Side-chain swaps in a nanobody against an Hpt domain-containing protein

The target is an Hpt domain-containing protein from Eubacteriales, possibly a single domain of it: MNRNDALRAYGVNLNEVMERFINDEALYYDCLNAFIDDPSFYGLHDAILAKEYETAFHHAHTLKGVASNLGLSPLLTAVADIVEPLRKHDYSNLEQQYDAVRTEREKLQQILAG

The starting nanobody, numbered sequentially along the chain, is: QVQLVEYGGGSVQAGGYLRLSCVASGSIFNFLFMGWYRQAPGKERELVASIIIGREPKYADSVKGRFTISRDNAKNTVYLQMNSLKPEDTAVYYCAAFDKDAGKPFYWGQGTQVTVSS

Predicted complex (target, then binder):
Amino acid sequence: MNRNDALRAYGVNLNEVMERFINDEALYYDCLNAFIDDPSFYGLHDAILAKEYETAFHHAHTLKGVASNLGLSPLLTAVADIVEPLRKHDYSNLEQQYDAVRTEREKLQQILAG
Amino acid sequence: QVQLVEYGGGSVQAGGYLRLSCVASGSIFNFLFMGWYRQAPGKERELVASIIIGREPKYADSVKGRFTISRDNAKNTVYLQMNSLKPEDTAVYYCAAFDKDAGKPFYWGQGTQVTVSS
Repeated sequence: MNRNDALRAYGVNLNEVMERFINDEALYYDCLNAFIDDPSFYGLHDAILAKEYETAFHHAHTLKGVASNLGLSPLLTAVADIVEPLRKHDYSNLEQQYDAVRTEREKLQQILAG
Repeated sequence: QVQLVEYGGGSVQAGGYLRLSCVASGSIFNFLFMGWYRQAPGKERELVASIIIGREPKYADSVKGRFTISRDNAKNTVYLQMNSLKPEDTAVYYCAAFDKDAGKPFYWGQGTQVTVSS
């Protein structure tokens, strides 16, 4: 299974995303590879562990925006599910919510490694 | 929101040089991608040079060794230094950016004409 098929199975609407990237597939993958290494993934977790919730919100908000623009719907859902509790100062499930984000990042890492 | 404005286009003789600049309103530090495209009459738009955060600059094969992309974060500006210009470099040059923040995935400048005569 090629990477395009794996991304479609993951939940990416590649036709829609390619229109945004003016049909430049190499650019899309370069951006996706750079994003999956983005320090905001680690910064989110570190901020949660340090109970620095405004910082955690900033990292989560950044991840949400990029995930949306790259069409990464399952990751976007996981990130959105932590952004709203952080916005509302509801910190009761942050480790579980972060674990969902980590899981989606790992799936994308596997797709990009294959 | 982000607006991109290109400067520095013009007419030069073959073998000459030009420096294009692209000034961004808003936060240039939040861009995942910034780059230069060009479009010659009757041809498709092509990526000439790009900067992706955390990666080395990339160039089209036709411009490698002649063009250099750089950015000045303090001025919210991206440059394209074009050396050893050839008539086939004649095109409208567009600045493009992909914002990391939600909203629009791509922003485009209006373009600046570069004309290289033999």

All structures and outcomes described here come from computed predictions rather than measurements.

Trial 1 makes R55G in CDR2 and F106S in CDR3 of the starting nanobody, which serves as the template, the best design so far. The pair is predicted to diminish binding and is dropped. In the template, R55 forms a salt bridge with target D37 and hydrogen-bonds to the backbone of target N33, while F106 rests against target R20, F21 and L27. The variant cannot be placed reliably, and losing either large side chain could be responsible.

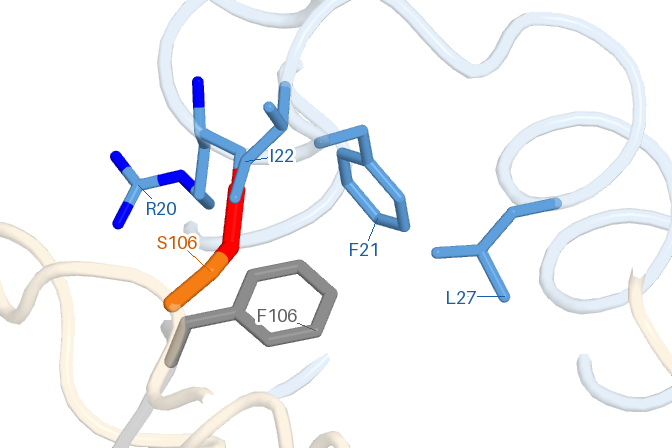
F106S is shown near target R20, F21 and L27, with the old side chain gray, the new one orange and target residues blue. Throughout, dashed lines are the polar contacts of just the one model drawn; the text follows the consensus of the predictions, so the two can differ.

Trial 2 pairs F98Q with F106M and is predicted to diminish binding, so the template stays. Binder F98, in CDR3, lies against target F21, N69 and L70. No dependable arrangement emerges for the variant, perhaps because two aromatic partners of target F21 disappear together.

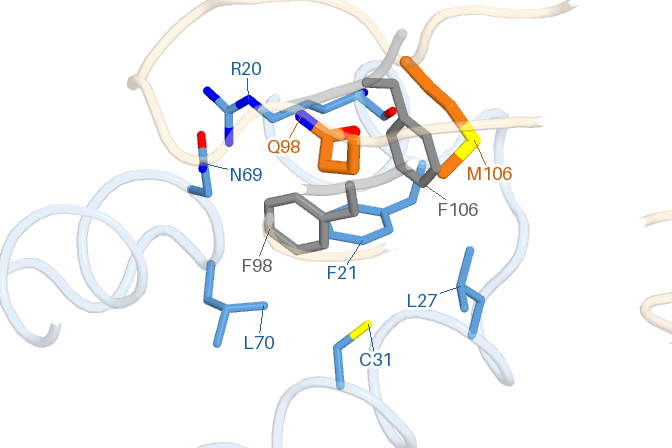
F98Q and F106M appear with target F21, L27, N69 and L70.

In trial 3, F98W, A102G and G103D are predicted to leave binding about the same and are not kept. The larger ring of W98 retains the old contacts and adds target C31 and V66, while binder positions 102 and 103 only graze the target. The added packing brings no evident net gain in this combination.

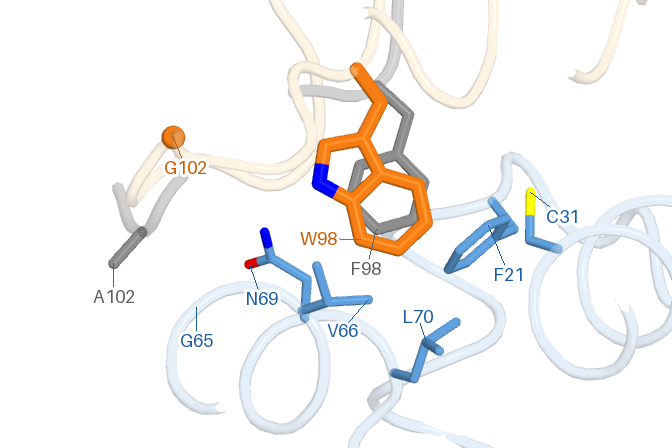
F98W and A102G are drawn with target F21, C31, G65 and V66.

Trial 4 introduces L32F, I53P and K104Y, with little predicted change in binding, and the template stands. In CDR1, L32 meets target C31, whereas F32 also reaches target A34, F35 and V66. Binder position 53 stays peripheral, and the backbone of Y104 hydrogen-bonds to target N69. These extra contacts do not explain the flat result.

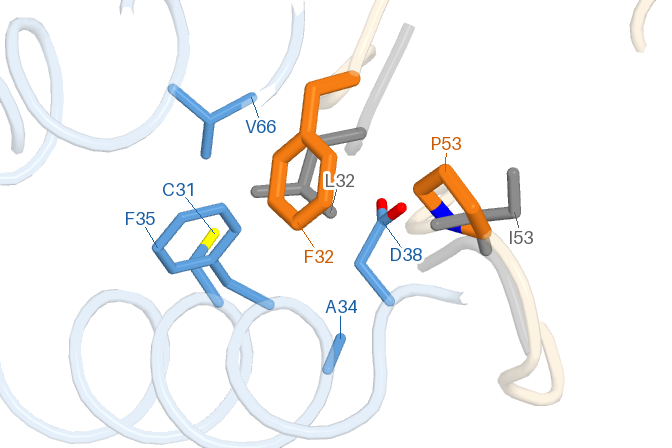
L32F and I53P are shown beside target C31, A34, F35 and V66.

Trial 5 combines I52V, F98W and A102G. Predicted binding is essentially unchanged, and none is adopted. Binder V52 touches target D30 and C31 just as isoleucine does, suggesting that a smaller branched side chain suffices. W98 again spreads across more of the target, while G102 makes no lasting contact.

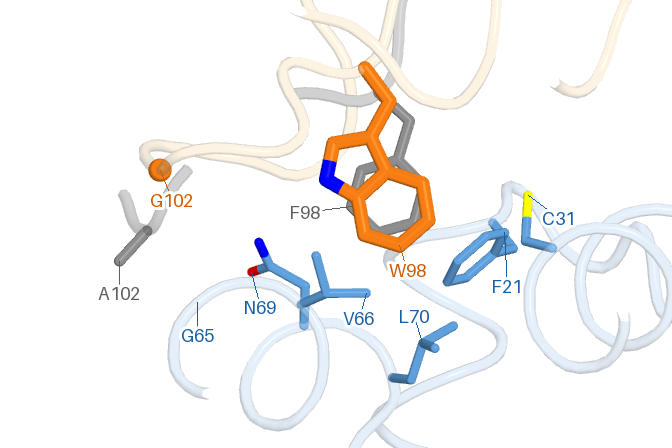
F98W and A102G appear among target C31, V66, N69 and L70.

The swaps of trial 6, L32V, F98Y and P105L, are predicted to diminish binding and are discarded. The model offers no trustworthy placement. Valine may shorten the reach toward target C31, or the tyrosine hydroxyl may sit poorly near nonpolar target F21 and L70, but the three effects cannot be separated.

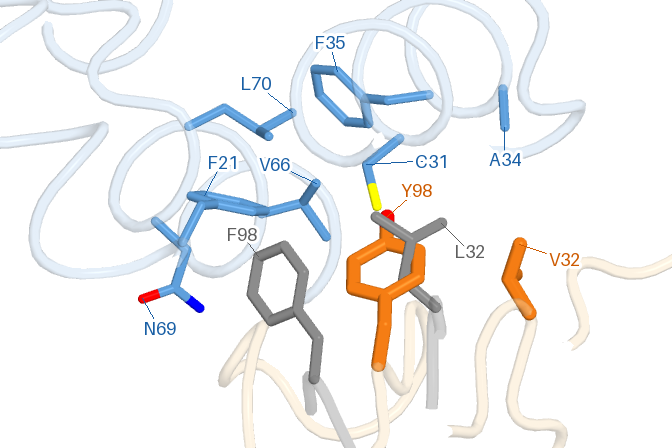
F98Y and L32V are drawn near target F21, C31 and L70.

Trial 7 makes F33L, D99E and F106I, a set predicted to diminish binding and not retained. In the template, F33 covers target L27 and C31, and the D99 backbone hydrogen-bonds to target N69. The variant's contacts are uncertain, though branched side chains at binder positions 33 and 106 may be poor substitutes for two flat rings around target L27.

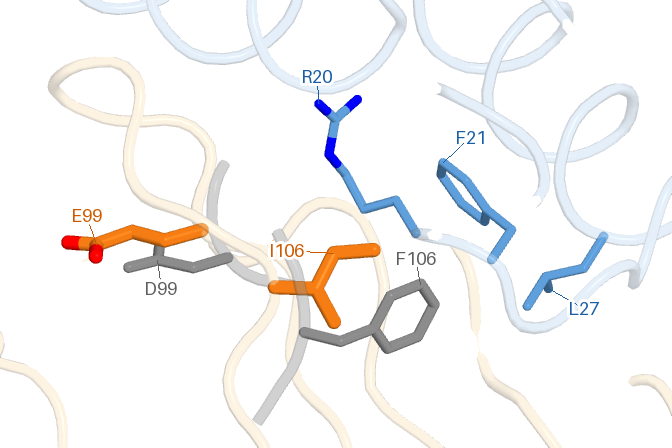
F106I and D99E are shown with target R20, F21 and L27.

In trial 8, I53L, D101N and F106Y are predicted to diminish binding, leaving the template in place. The complex is not modelled with confidence. Since binder I53 and D101 only skim the target, suspicion falls on the new hydroxyl near target F21 and L27, although that swap is not isolated.

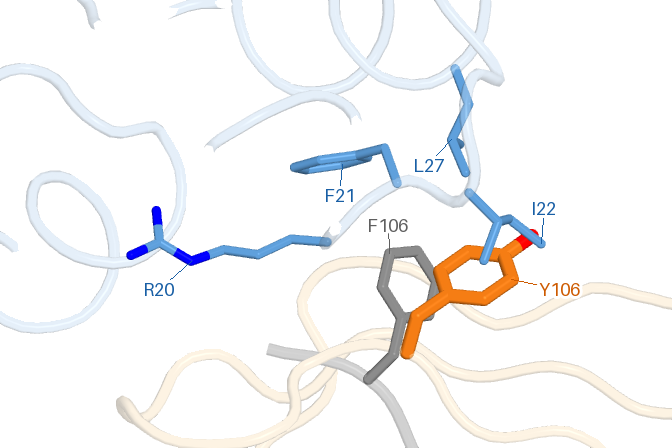
F106Y appears beside target R20, F21, I22 and L27.

Trial 9 brings together F33P, K58N and F98W, which are predicted to diminish binding and are set aside. No clear binding mode results. W98 is tolerated in earlier trials, so likelier causes are the proline, which removes a ring and constrains CDR1, or the loss of the salt bridge from K58 to target D30.

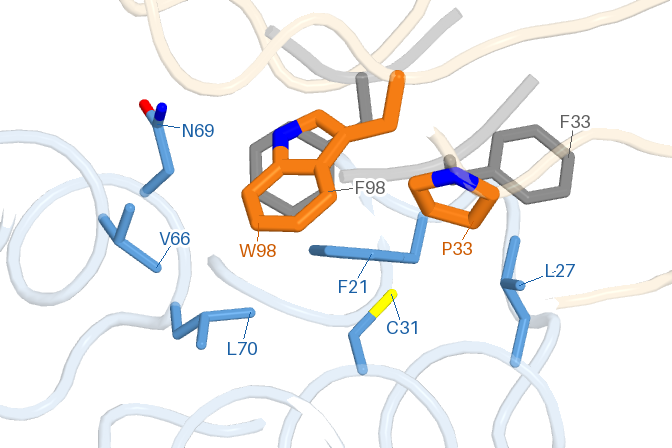
F98W and F33P are drawn with target F21, L27 and C31.

G103M, P105R and F106P, in trial 10, are predicted to diminish binding and go no further. Binder G103 and P105 only brush target N69 in the template, and the variant's position is unresolved. Besides removing the F106 ring, moving a proline and replacing a flexible glycine could reshape CDR3.

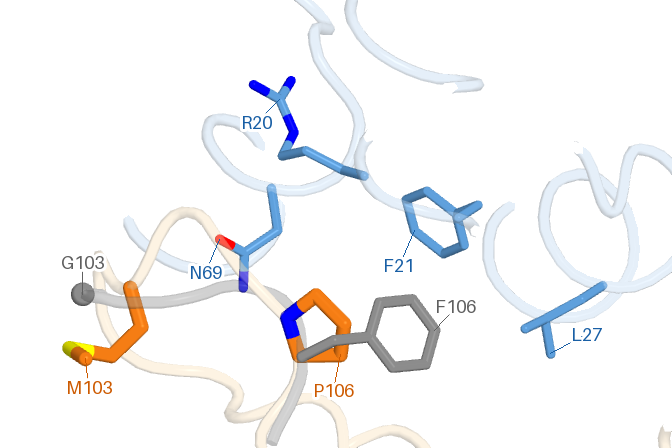
F106P and G103M are shown near target F21, L27 and N69.

Trial 11 applies I52S, R55N and F98W. Together they are predicted to diminish binding, and the template holds. With no reliable complex to inspect, one inference is that CDR2 suffers: serine offers little nonpolar surface to target C31, and asparagine cannot form a salt bridge with target D37.

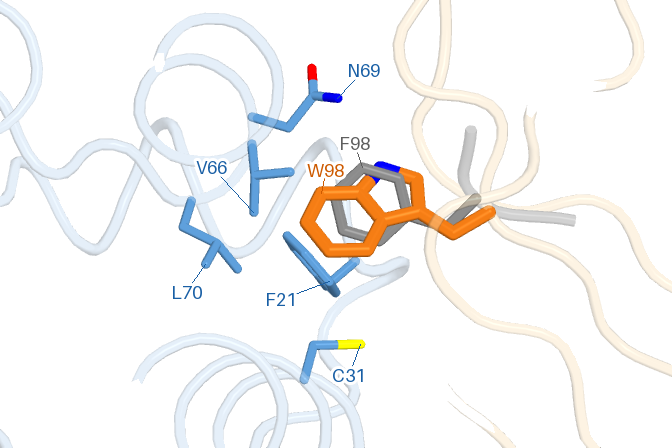
F98W appears with target F21, C31, V66, N69 and L70.

In trial 12, I52K and F106T are predicted to diminish binding and are left behind. The variant finds no convincing fit. Although lysine could pair with target D30, it also brings charge into the packing around target C31, and threonine removes the ring beside target F21.

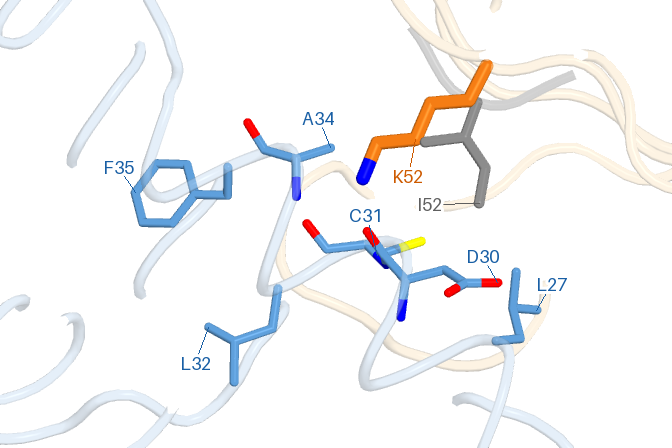
I52K is laid onto the earlier design's pose, near target D30, C31 and A34.

Trial 13 makes I52V, K58R and P105L, which are predicted to boost binding greatly, and this variant becomes the template. V52 preserves the contacts with target D30 and C31. Where K58 pairs with target D30, R58 pairs with target D24 and leans on target A26, while binder R55 takes up a salt bridge to D30. L105 extends proline's marginal contact into packing against target R20, F21 and N69, and the binder G103 backbone gains a hydrogen bond to N69. Both the fuller packing and the rearranged charge pairs may contribute.

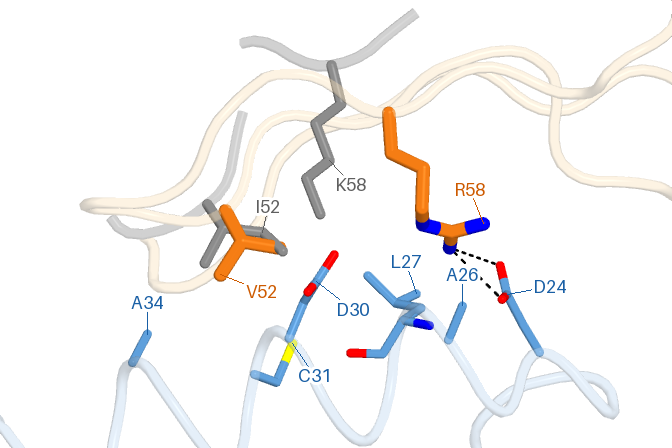
I52V and K58R are drawn with target D24, A26, D30 and C31.

Trial 14 adds L32F and F98V, a pair predicted to diminish binding sharply and not kept. F32 gains target F35, but V98 loses the ring's contact with target N69, and the hydrogen bond from binder G103 disappears too. Because L32F is tolerated in trial 4, the small side chain at 98 is the more plausible cause.

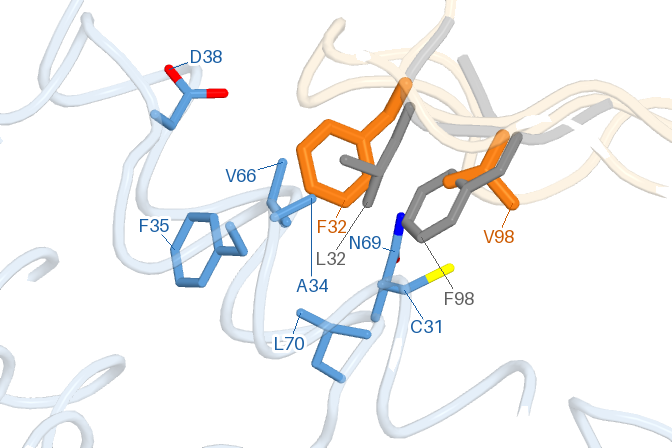
L32F and F98V appear near target C31, F35 and N69.

In trial 15, R55Q, P57I and E at 104 (K104E) are predicted to boost binding, and all three enter the template. Q55 lies against target D30 without arginine's salt bridge, and binder R58 shifts onto D30 from target D24 and A26. Binder F106 loses target L27, position 57 still lacks a stable contact, and position 104 still only grazes target N69. Relieving competition between two nearby arginines may help, but the contacts give no clear explanation.

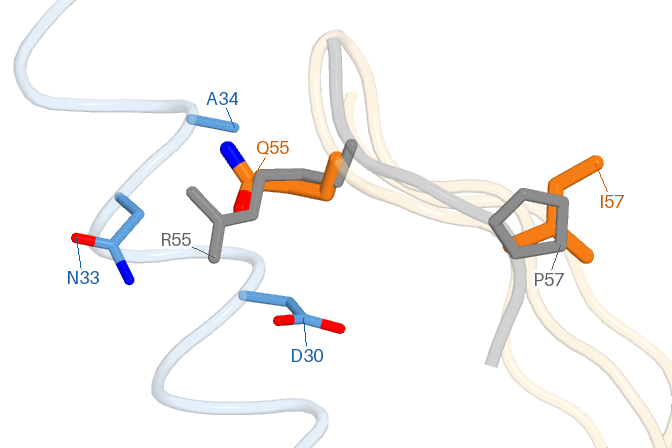
R55Q and P57I are shown beside target D30, N33 and A34.

Trial 16 introduces F29S and F98W. They are predicted to boost binding and are carried forward. Binder position 29 has no persistent contact before or after, whereas W98 adds target C31 to the patch of F21, V66, N69 and L70. Binder K100 moves from target V66 to T62, and binder L32 loses target A34. The broader ring plausibly fills this patch better, but its earlier neutral trials suggest that the gain depends on the surrounding residues or on F29S.

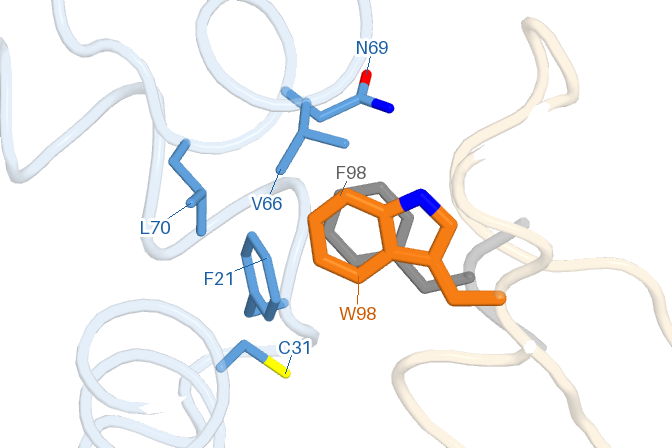
F98W is drawn among target F21, C31, V66, N69 and L70.

Trial 17, with L32V, D101E and G103R, is predicted to diminish binding, so the template is unchanged. V32 still meets target C31 and R103 remains peripheral, but the longer E101 loses aspartate's hydrogen bond to target T62. Binder R58 and K100 also lose packing on target D30 and D38, respectively. New contacts with target D24 and L27 apparently fail to compensate.

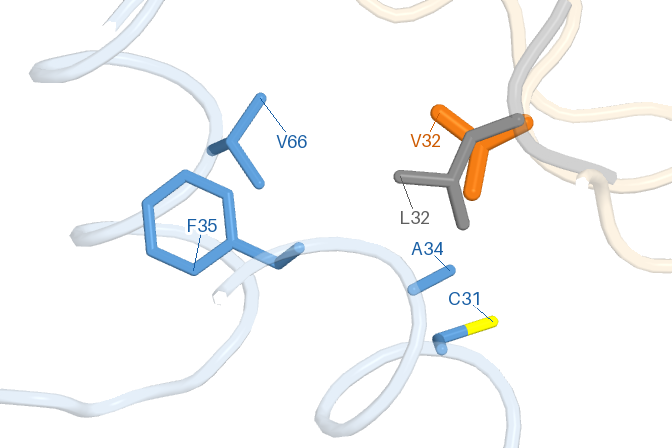
L32V appears with target C31, A34, F35 and V66.

In trial 18, F33Y, G103E and L105F are predicted to diminish binding and are not adopted. Y33 and F105 keep their predecessors' partners, and position 103 trades a faint contact with target N69 for one with target H61. Binder R58 loses its packing on target D30 while F106 regains target L27. These modest shifts do not identify a cause.

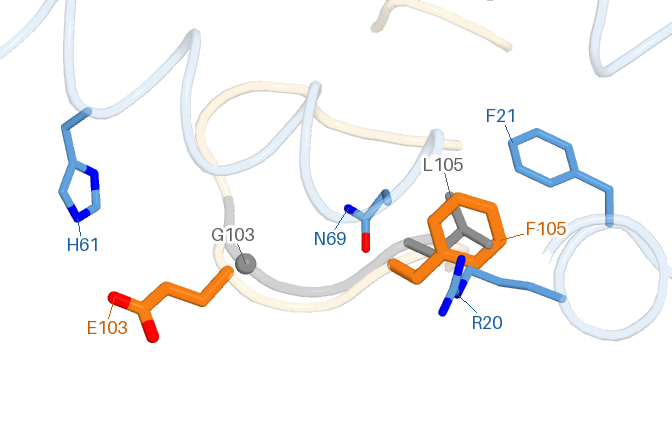
L105F and G103E are shown near target R20, F21, H61 and N69.

Trial 19 makes R58E, D101N and E104R, which are predicted to diminish binding severely and are dropped. N101 keeps the hydrogen bond to target T62, and position 104 stays at the margin. Binder R58, however, forms a salt bridge with target D30, and E58 puts a negative charge beside that same carboxylate. Repulsion is the likeliest explanation.

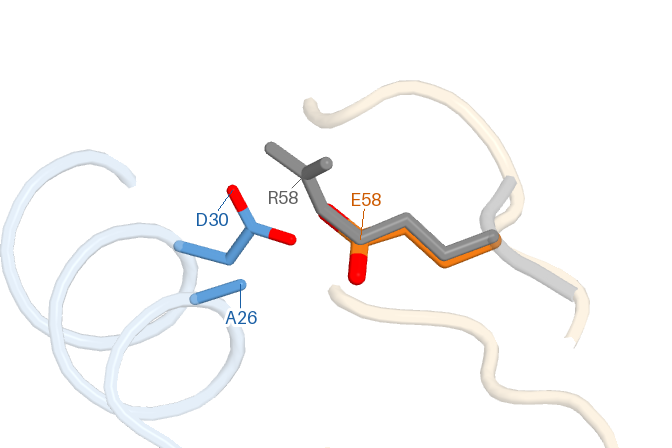
R58E is drawn beside target A26 and D30.

The best design overall comes from trial 16. Its swaps, F29S, I52V, R55Q, P57I, K58R, F98W, K104E and P105L, are together predicted to boost binding greatly over the start, and its sequence is: QVQLVEYGGGSVQAGGYLRLSCVASGSISNFLFMGWYRQAPGKERELVASIVIGQEIRYADSVKGRFTISRDNAKNTVYLQMNSLKPEDTAVYYCAAWDKDAGELFYWGQGTQVTVSS

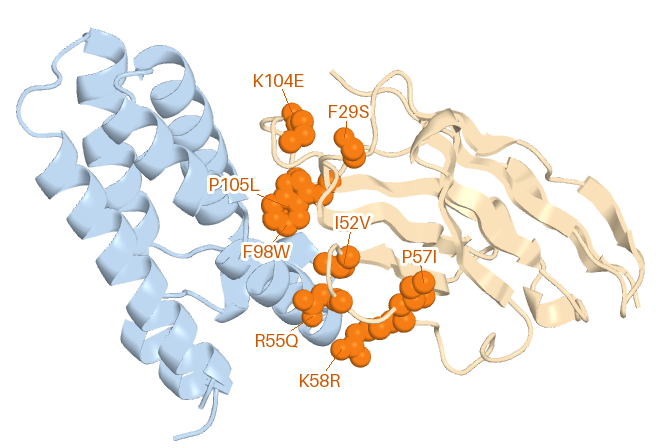
The whole final complex shows the target in pale blue, the binder in pale orange and side chains that differ from the start as orange spheres.

Against this target, the predictions favor a broad nonpolar contact flanked by complementary charges. A large aromatic at binder position 98 spans target F21, C31, V66, N69 and L70, with leucine at 105 and phenylalanine at 106 also covering target F21. Binder L32, F33 and a branched nonpolar residue at 52 cover target L27 and C31, while framework Y37 and W108, never varied, meet target I22. Among the polar positions, the favored design has arginine at 58 and glutamine at 55 against target D30, the unvaried lysine at 100 paired with target D38, and a short hydrogen-bonding side chain at 101 for target T62.

The predictions disfavor an acidic residue at binder position 58, a small one at 98, and every tested replacement of binder F33 or F106. Because the swaps always come in groups, each of these preferences remains an inference.